Mutating a nanobody against a DC1 domain-containing protein

The nanobody covered a surface made of a short helix, the loop that follows it, and a stretch near the C-terminus that mixes exposed hydrophobic side chains with acidic ones. That surface belongs to a DC1 domain-containing protein from Brassicaceae. All structures and binding effects described here were computed, and none was measured.

Target sequence: MRDEVRSIPSQTSPPVDVECLNTHEHQLHLVPRLIDFTCNACGTQGNRNPYFCLPCNFMIHRECIDLPRVININRHDHLISYTPRLGHGEWKCRVFRKKVEGFYGAYSCSKCATFAVHARCATRTGVWDMVEREGTPEEEEIVP

Starting nanobody: EVQLVESGGGLVQAGGSLRLSCVASGITIEDHLLAWYRQPPGNERDWVATIYLERTGYADSVKGRFTVSRDNAKNTLYLQMNSLEPEDTATYYCWDRRHRIWGQGTLVTVSS

Folding the sequences together gives this model.
């Protein structure tokens, strides 16, 4: 069958398939429905339109697809990086001052073992300077 | 193929305005983290502005003068530059975080 939808601009429609390499190695698919879920990328509730990997039962918010990997925030002296899982421990968000669940993604510091920030708190307006420290052109490595 | 193409650069007098465009092809950019960078002649590439969902951020040197925006219907990122200064002279690049790709750049020259 070579019947195909004529070129309809879908500029107002969210993408149906995305890759989110920081949090999940498989392609995610949009579920355009009202569905209650806990976002695997940030640990907060969602109620609609998750991006989903069915084999892995992995769901994220649309707004969590492009969570930056390495950032600087005005609440910490070192760069912090996204980790998909903090692991065991008692974690307290340095921005929100509430518990950070170790099962979900968060920002941590390689130099400060107890530092943790919720993914949504670390990327909030007024906290993050809006510059991702990796994926920018200023750090071309020259290895002799 | 995914491409970003900047346009709108040129020669402008100090105090003038320009609007840069970055047209994306091969992708829809609606919810991407997008940024403008600039490289002054003989210098390193500097961050200018970022747009991510409804959030925006600006370098201190351009805050209040530059505005980043996007038009999802046109799949285009914009940089409105007002009150231009000679120090704004640079090649301006757009960047798409999701695909980690750069445009080829558009030159802005601000004469005193």
């Amino acid at each position: 069958m070579r019947d195909e939808v004529r070129s309809i601009p879908s500029q107002t429609s969210p993408p149906v398939d995305v890759e989110c390499l920081n949090t999940h190695e498989h392609q995610l698919h949009l579920v355009p429905r009202l569905i209650d879920f806990t976002c695997n990328a940030c640990g907060t509730q969602g109620n609609r339109n998750p991006y989903f990997c069915l084999p892995c039962n992995f769901m994220i918010h649309r707004e969590c697809i492009d969570l930056p990997r390495v950032i600087n925030i005005n609440r910490h002296d070192h760069l912090i990086s996204y980790t998909p899982r903090l692991g065991h421990g008692e974690w307290k968000c340095r921005v929100f001052r509430k518990k950070v669940e170790g099962f979900y993604g968060a920002y941590s510091c390689s130099k400060c073992a107890t530092f943790a920030v919720h993914a949504r708190c670390a990327t909030r307006t007024g906290v993050w300077d809006m510059v991702e420290r990796e994926g920018t052109p200023e750090e071309e490595e020259i290895v002799p | 193929e995914v491409q970003l193409v900047e346009s709108g650069g040129g020669l402008v007098q100090a105090g003038g305005s320009l609007r840069l465009s970055c047209v994306a092809s091969g992708i829809t950019i609606e919810d991407h983290l997008l940024a403008w960078y600039r490289q002054p002649p003989g210098n390193e590439r500097d961050w200018v502005a970022t747009i991510y969902l409804e959030r925006t951020g600006y370098a201190d040197s351009v805050k209040g003068r530059f505005t980043v925006s996007r038009d999802n219907a046109k799949n285009t990122l914009y940089l409105q530059m007002n009150s231009l200064e000679p120090e704004d002279t640079a090649t301006y690049y757009c960047w798409d975080r999701r695909h980690r790709i750069w445009g080829q750049g558009t030159l802005v020259t601000v004469s005193s």

Residues are numbered sequentially along each chain, without an antibody numbering scheme. Every mutation was made in the nanobody, on the best design so far.

The first variant combined T50K and R55L in CDR2. Both original residues packed on target M130, with T50 hydrogen bonding to its backbone and R55 to that of T123. Against the target, this form was predicted to perform far worse than the starting design. No reliable complex emerged, perhaps because lysine was too long for the threonine's place or because leucine cannot donate a side-chain hydrogen bond.

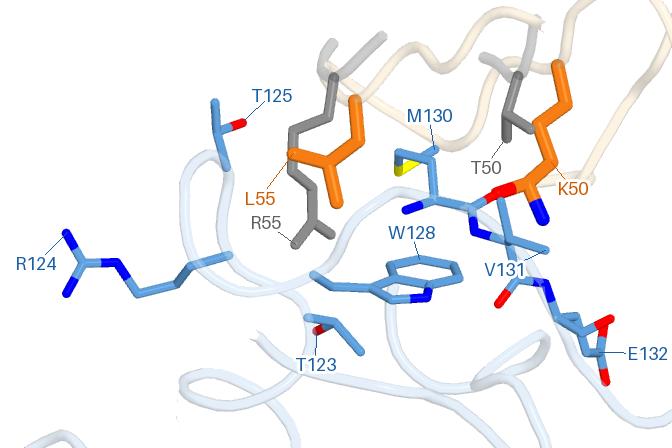
T50K and R55L near target T123 and M130, with old side chains in gray, new ones in orange and target residues in blue. Throughout, dashed lines are the polar contacts of just the one model drawn; the description keeps to bonds found in a majority of the models.

Next came L33P in CDR1 and R98E in CDR3. L33 packed on target W128 and made a backbone hydrogen bond to D66, while R98 lay against I65 and formed a salt bridge with D66. With these installed, the nanobody was modelled as a far inferior binder, with no dependable placement. Either could be responsible, since proline lacks a backbone NH and glutamate would repel D66.

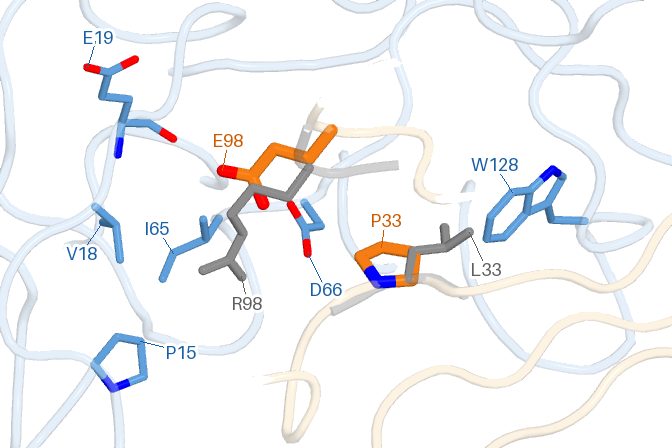
L33P and R98E, overlaid on the earlier pose, near target I65, D66 and W128.

L33I was then paired with Y52N. In CDR2, Y52 hydrogen bonded to the backbone of target E63 and, like L33, touched D66 and W128. Predicted recognition was far poorer than in the starting design, and the binding mode was uncertain. Branching near the backbone at 33 or lost hydrophobic bulk at 52 may have spoiled the fit.

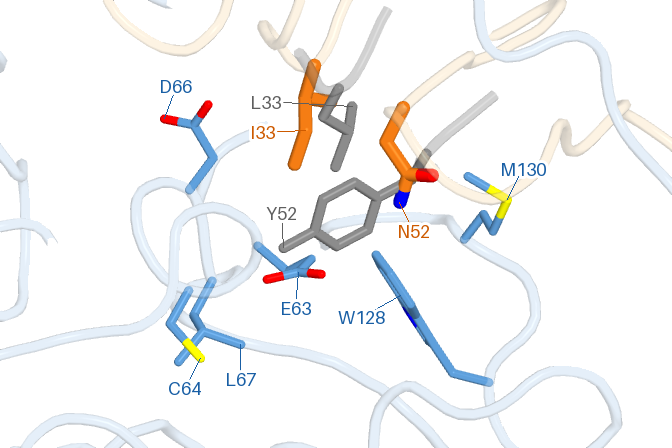
L33I and Y52N near target E63, D66 and W128.

Another variant joined L33M, at the leucine against target W128, with T56I, at a CDR2 residue that only grazed M130. Predicted affinity improved, and both mutations were carried forward. M33 kept the leucine's contacts and I56 remained peripheral, so the contacts did not explain the gain or show which mutation supplied it.

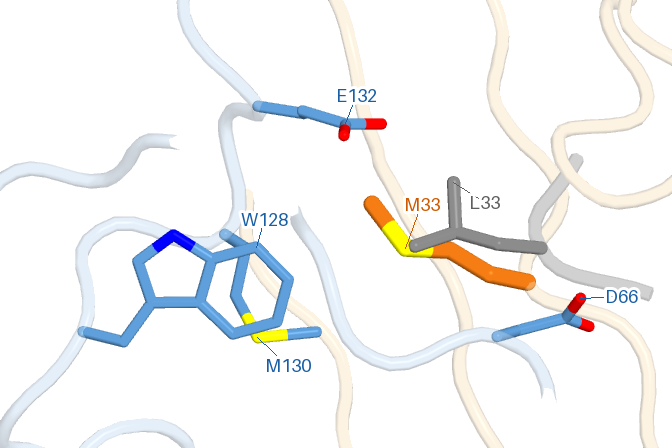
L33M near target D66 and W128.

D31F replaced a CDR1 aspartate that packed on target R62 and formed a salt bridge with it. The prediction was that binding would be compromised. F31 still touched R62, but without the charge pairing, and the nanobody shifted. W95 gained packing on target P137, while T50 and R97 lost their hydrogen bonds to the target backbone, suggesting that the ring was accommodated at a cost elsewhere.

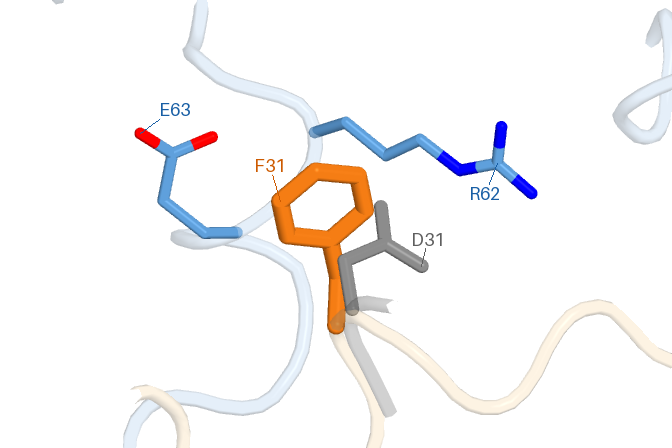
D31F beside target R62 and E63.

T50V and R55Y altered the pair that packed on target M130 and hydrogen bonded to M130 and T123. This form was predicted to perform far worse than the best design so far, and it could not be placed reliably. Valine has threonine's shape without its hydroxyl, so that group may matter, although the tyrosine could equally have been at fault.

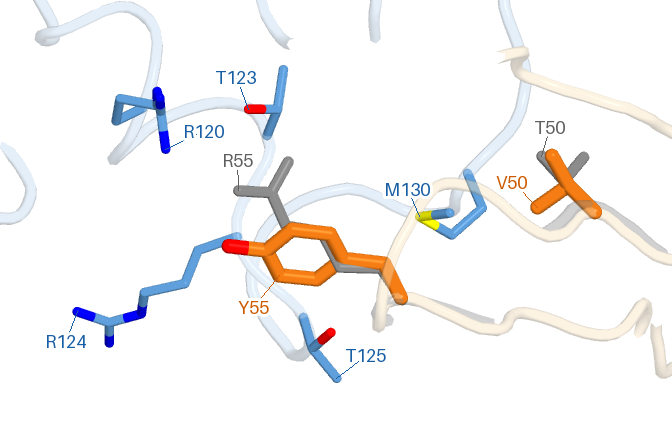
T50V and R55Y, overlaid on the earlier pose, near target T123 and M130.

G57Y added a ring to a CDR2 glycine that made only glancing contact with target M130. With it installed, the nanobody was expected to be a far inferior binder. No convincing complex formed, possibly because the ring crowded the target or disturbed the nanobody's backbone.

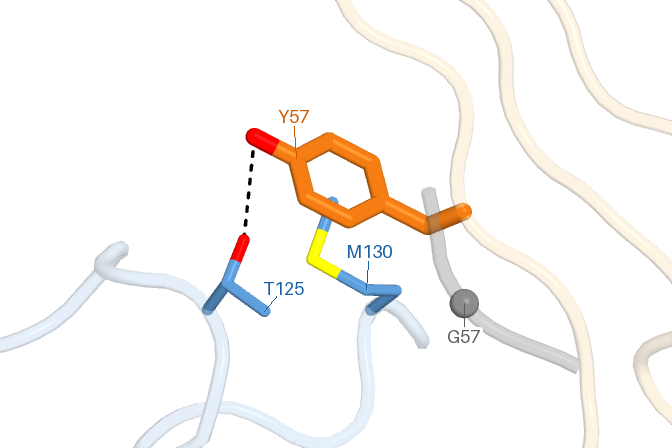
G57Y near target T125 and M130.

D31Y and R98K changed the residues that formed salt bridges with target R62 and D66, respectively. Modelled recognition was far poorer than in the best design so far. Y31 packed on target P14, P15 and R62, and K98 kept the bridge to D66 and reached the E19 backbone. However, the pose moved, and M33 and R97 lost their hydrogen bonds to target D66 and L67. The new contacts apparently did not make up for this rearrangement.

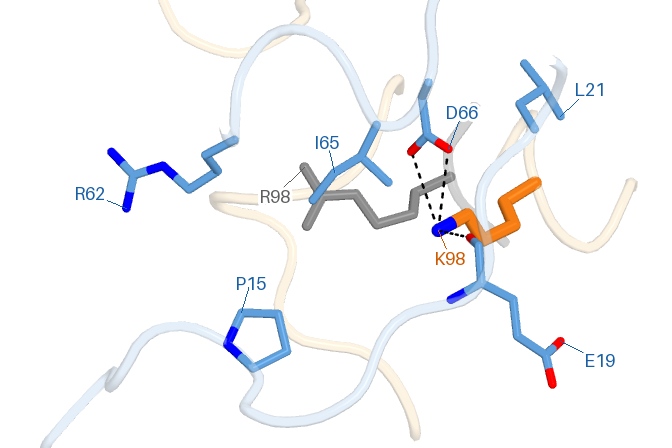
R98K near target E19, I65 and D66.

G57L placed an aliphatic side chain on the glycine at the edge of target M130. Predicted affinity fell sharply, and no trustworthy pose remained. Together with the tyrosine result, this suggested that a bulky hydrophobic group did not suit the position.

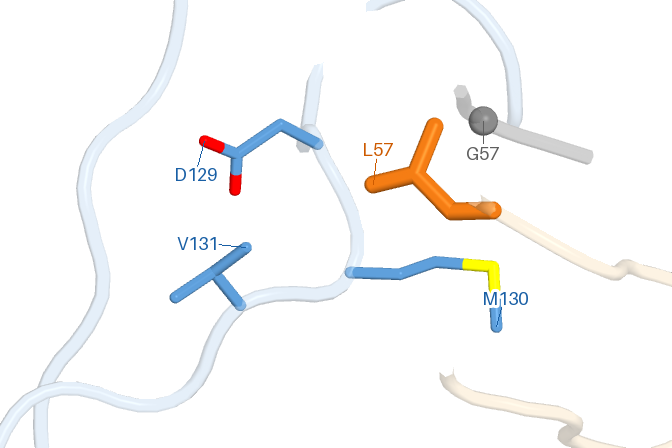
G57L near target D129, M130 and V131.

Y52V was combined with R100S. Y52 bonded to the backbone of target E63 and packed on D66, whereas R100 in CDR3 merely brushed N22 and E132. Binding was predicted to be severely compromised, with the placement unresolved. Valine may have been too short to fill the tyrosine's space, though R100S was not tested separately.

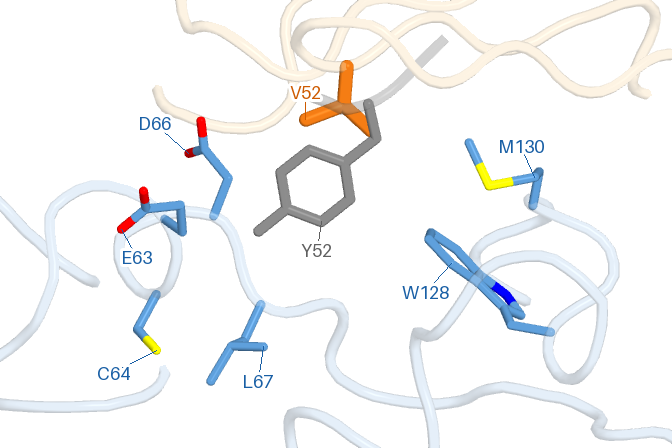
Y52V near target E63, D66 and W128.

D31E and Y52T changed the aspartate paired with target R62 and the tyrosine against E63 and D66. This form performed far worse in the prediction than the best design so far. E31 preserved the salt bridge, but T52 retained only slight contact with target M130, the nanobody shifted, and R55 lost a hydrogen bond to T123. Lost packing at 52 was a plausible cause, but the longer acid may have contributed.

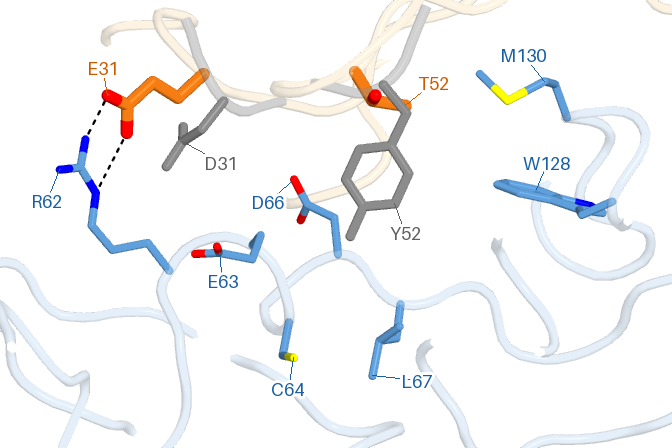
D31E and Y52T near target R62, E63 and D66.

R97F replaced a CDR3 arginine that hydrogen bonded to the backbone of target L67 and formed a salt bridge with E132. The result was predicted to be a far inferior binder, with no settled pose. A rigid ring unable to donate hydrogen bonds was probably a poor match for this polar site.

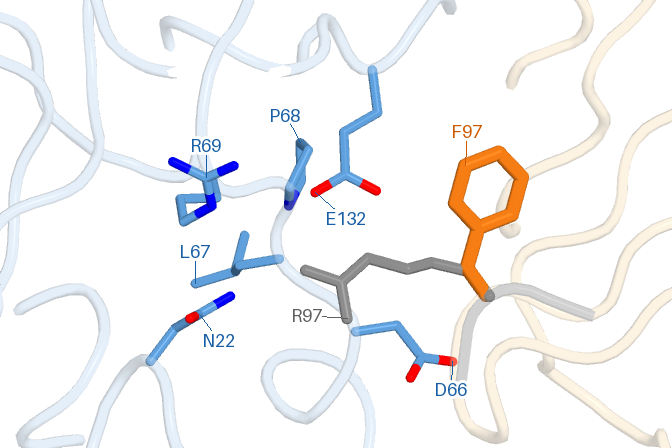
R97F, overlaid on the earlier pose, near target L67 and E132.

D31N swapped the aspartate paired with target R62 for its neutral amide. Computed recognition was poorer than in the best design so far. N31 still packed on R62, so it seemingly gave up the salt bridge without adding anything in return.

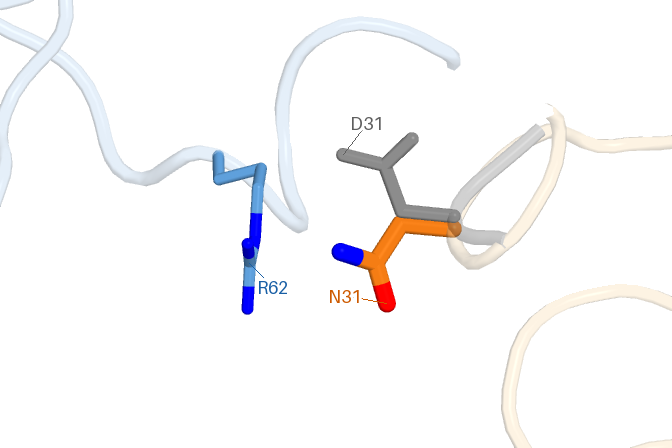
D31N beside target R62.

G57N and R97N put asparagines in place of the glycine near target M130 and the arginine that engaged L67 and E132. Predicted affinity rose, and both were carried forward. N57 packed on M130 and hydrogen bonded to the D129 backbone, while N97 bonded to the D66 backbone. Y52 also gained a bond to that backbone, and R100 reached target R69 and E134, although some contacts of D31, W47 and R55 were lost. Compact amides probably suited the exposed backbone here, but neither mutation could be credited alone.

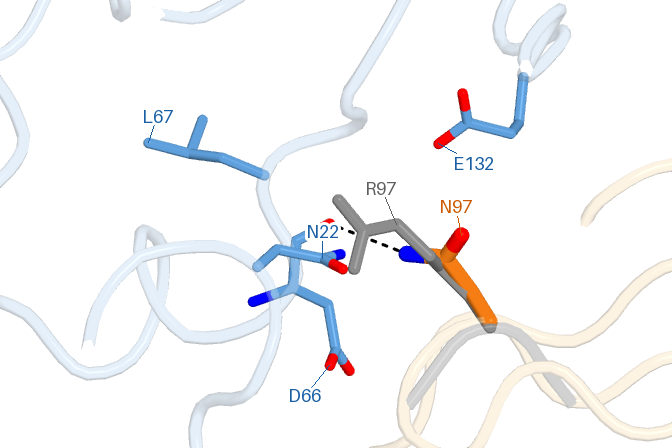
R97N near target D66, L67 and E132, with the old binder overlaid on the new pose.

Y52L replaced the tyrosine that now bonded to the backbones of target E63 and D66 and packed on D66. Binding was expected to stay about the same, and the tyrosine was retained. L52 only lightly touched D66 and M130, so the tyrosine's hydrogen bonds appeared dispensable in this design. The contacts left it unclear how leucine compensated.

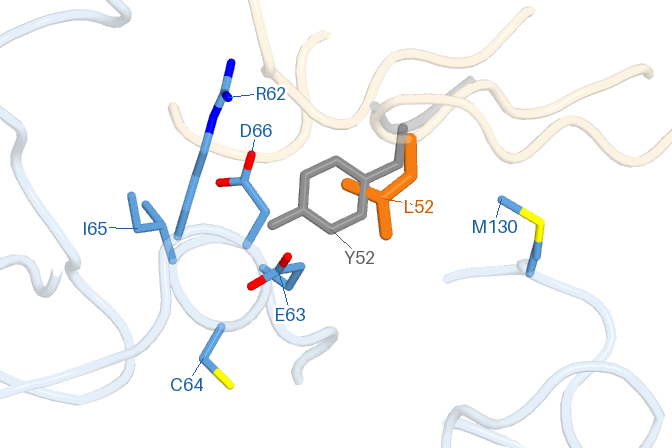
Y52L near target E63, D66 and M130.

T50Q and R55K exchanged the residues bonded to the backbones of target M130 and T123 for other hydrogen bond donors. This form was predicted to perform far worse than the best design so far and gave no credible complex. Side-chain length and geometry seemed to matter at one or both positions, beyond polarity alone.

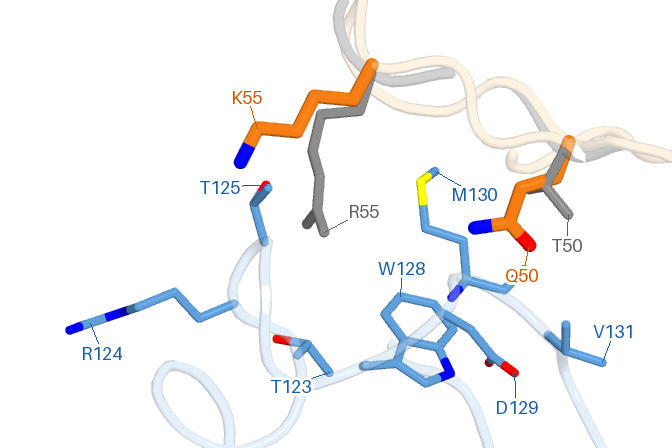
T50Q and R55K, overlaid on the earlier pose, near target T123 and M130.

D31T replaced the aspartate that by now packed on target P15 while still pairing with R62. With it installed, the nanobody was modelled as a superior binder, and the mutation was kept. T31 packed on P15 and I65. Nanobody E30 gained contact with P15, L53 packed on R62, and E54 took over the salt bridge to R62, although R100 lost a hydrogen bond to the E134 backbone. Threonine probably fitted this small hydrophobic patch while leaving R62 to another acid, an arrangement not seen with F31 or N31 in the earlier design.

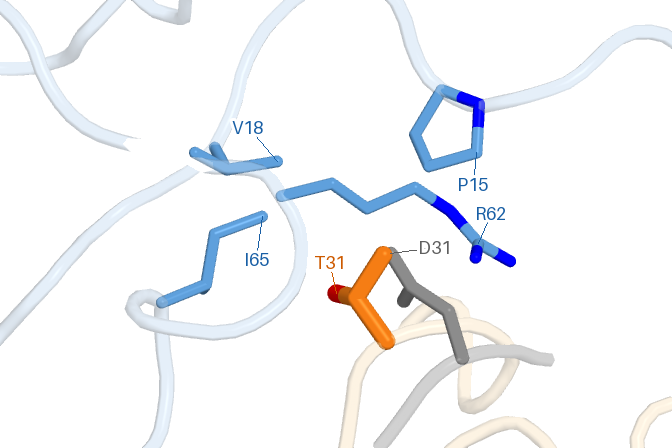
D31T near target P15, R62 and I65.

The best design overall carried D31T, L33M, T56I, G57N and R97N. It was predicted to bind far better than the starting nanobody, and its interface was modelled with confidence.

Final nanobody: EVQLVESGGGLVQAGGSLRLSCVASGITIETHMLAWYRQPPGNERDWVATIYLERINYADSVKGRFTVSRDNAKNTLYLQMNSLEPEDTATYYCWDNRHRIWGQGTLVTVSS

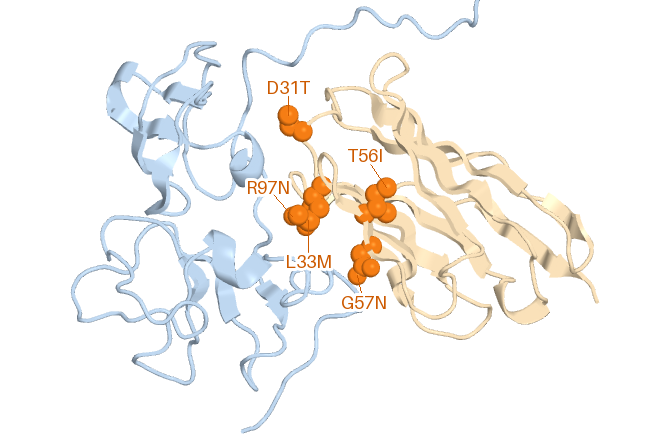
The final complex, with the target in pale blue, the nanobody in pale orange and side chains that differ from the start as orange spheres.

The predictions favored a binder that packs on target W128 and M130 and hydrogen bonds to the exposed backbone nearby. Nanobody T50 and R55 did both around M130, and every joint replacement fared far worse. Methionine at 33 covered W128 while its backbone engaged D66, which R98 also met with a positive charge. Position 52 accepted tyrosine or leucine, whereas smaller residues appeared only in much poorer double mutants.

The predictions also favored compact side chains at 31, 57 and 97: threonine against target P15 and I65, with E54 pairing with R62, and asparagines at the other two positions, introduced together. They argued against aromatic rings at all three, against leucine at 57, and against removing the charge at 31 without a compensating contact. Proline at 33 and an acid at 98 were also suspect, though tested only as a pair.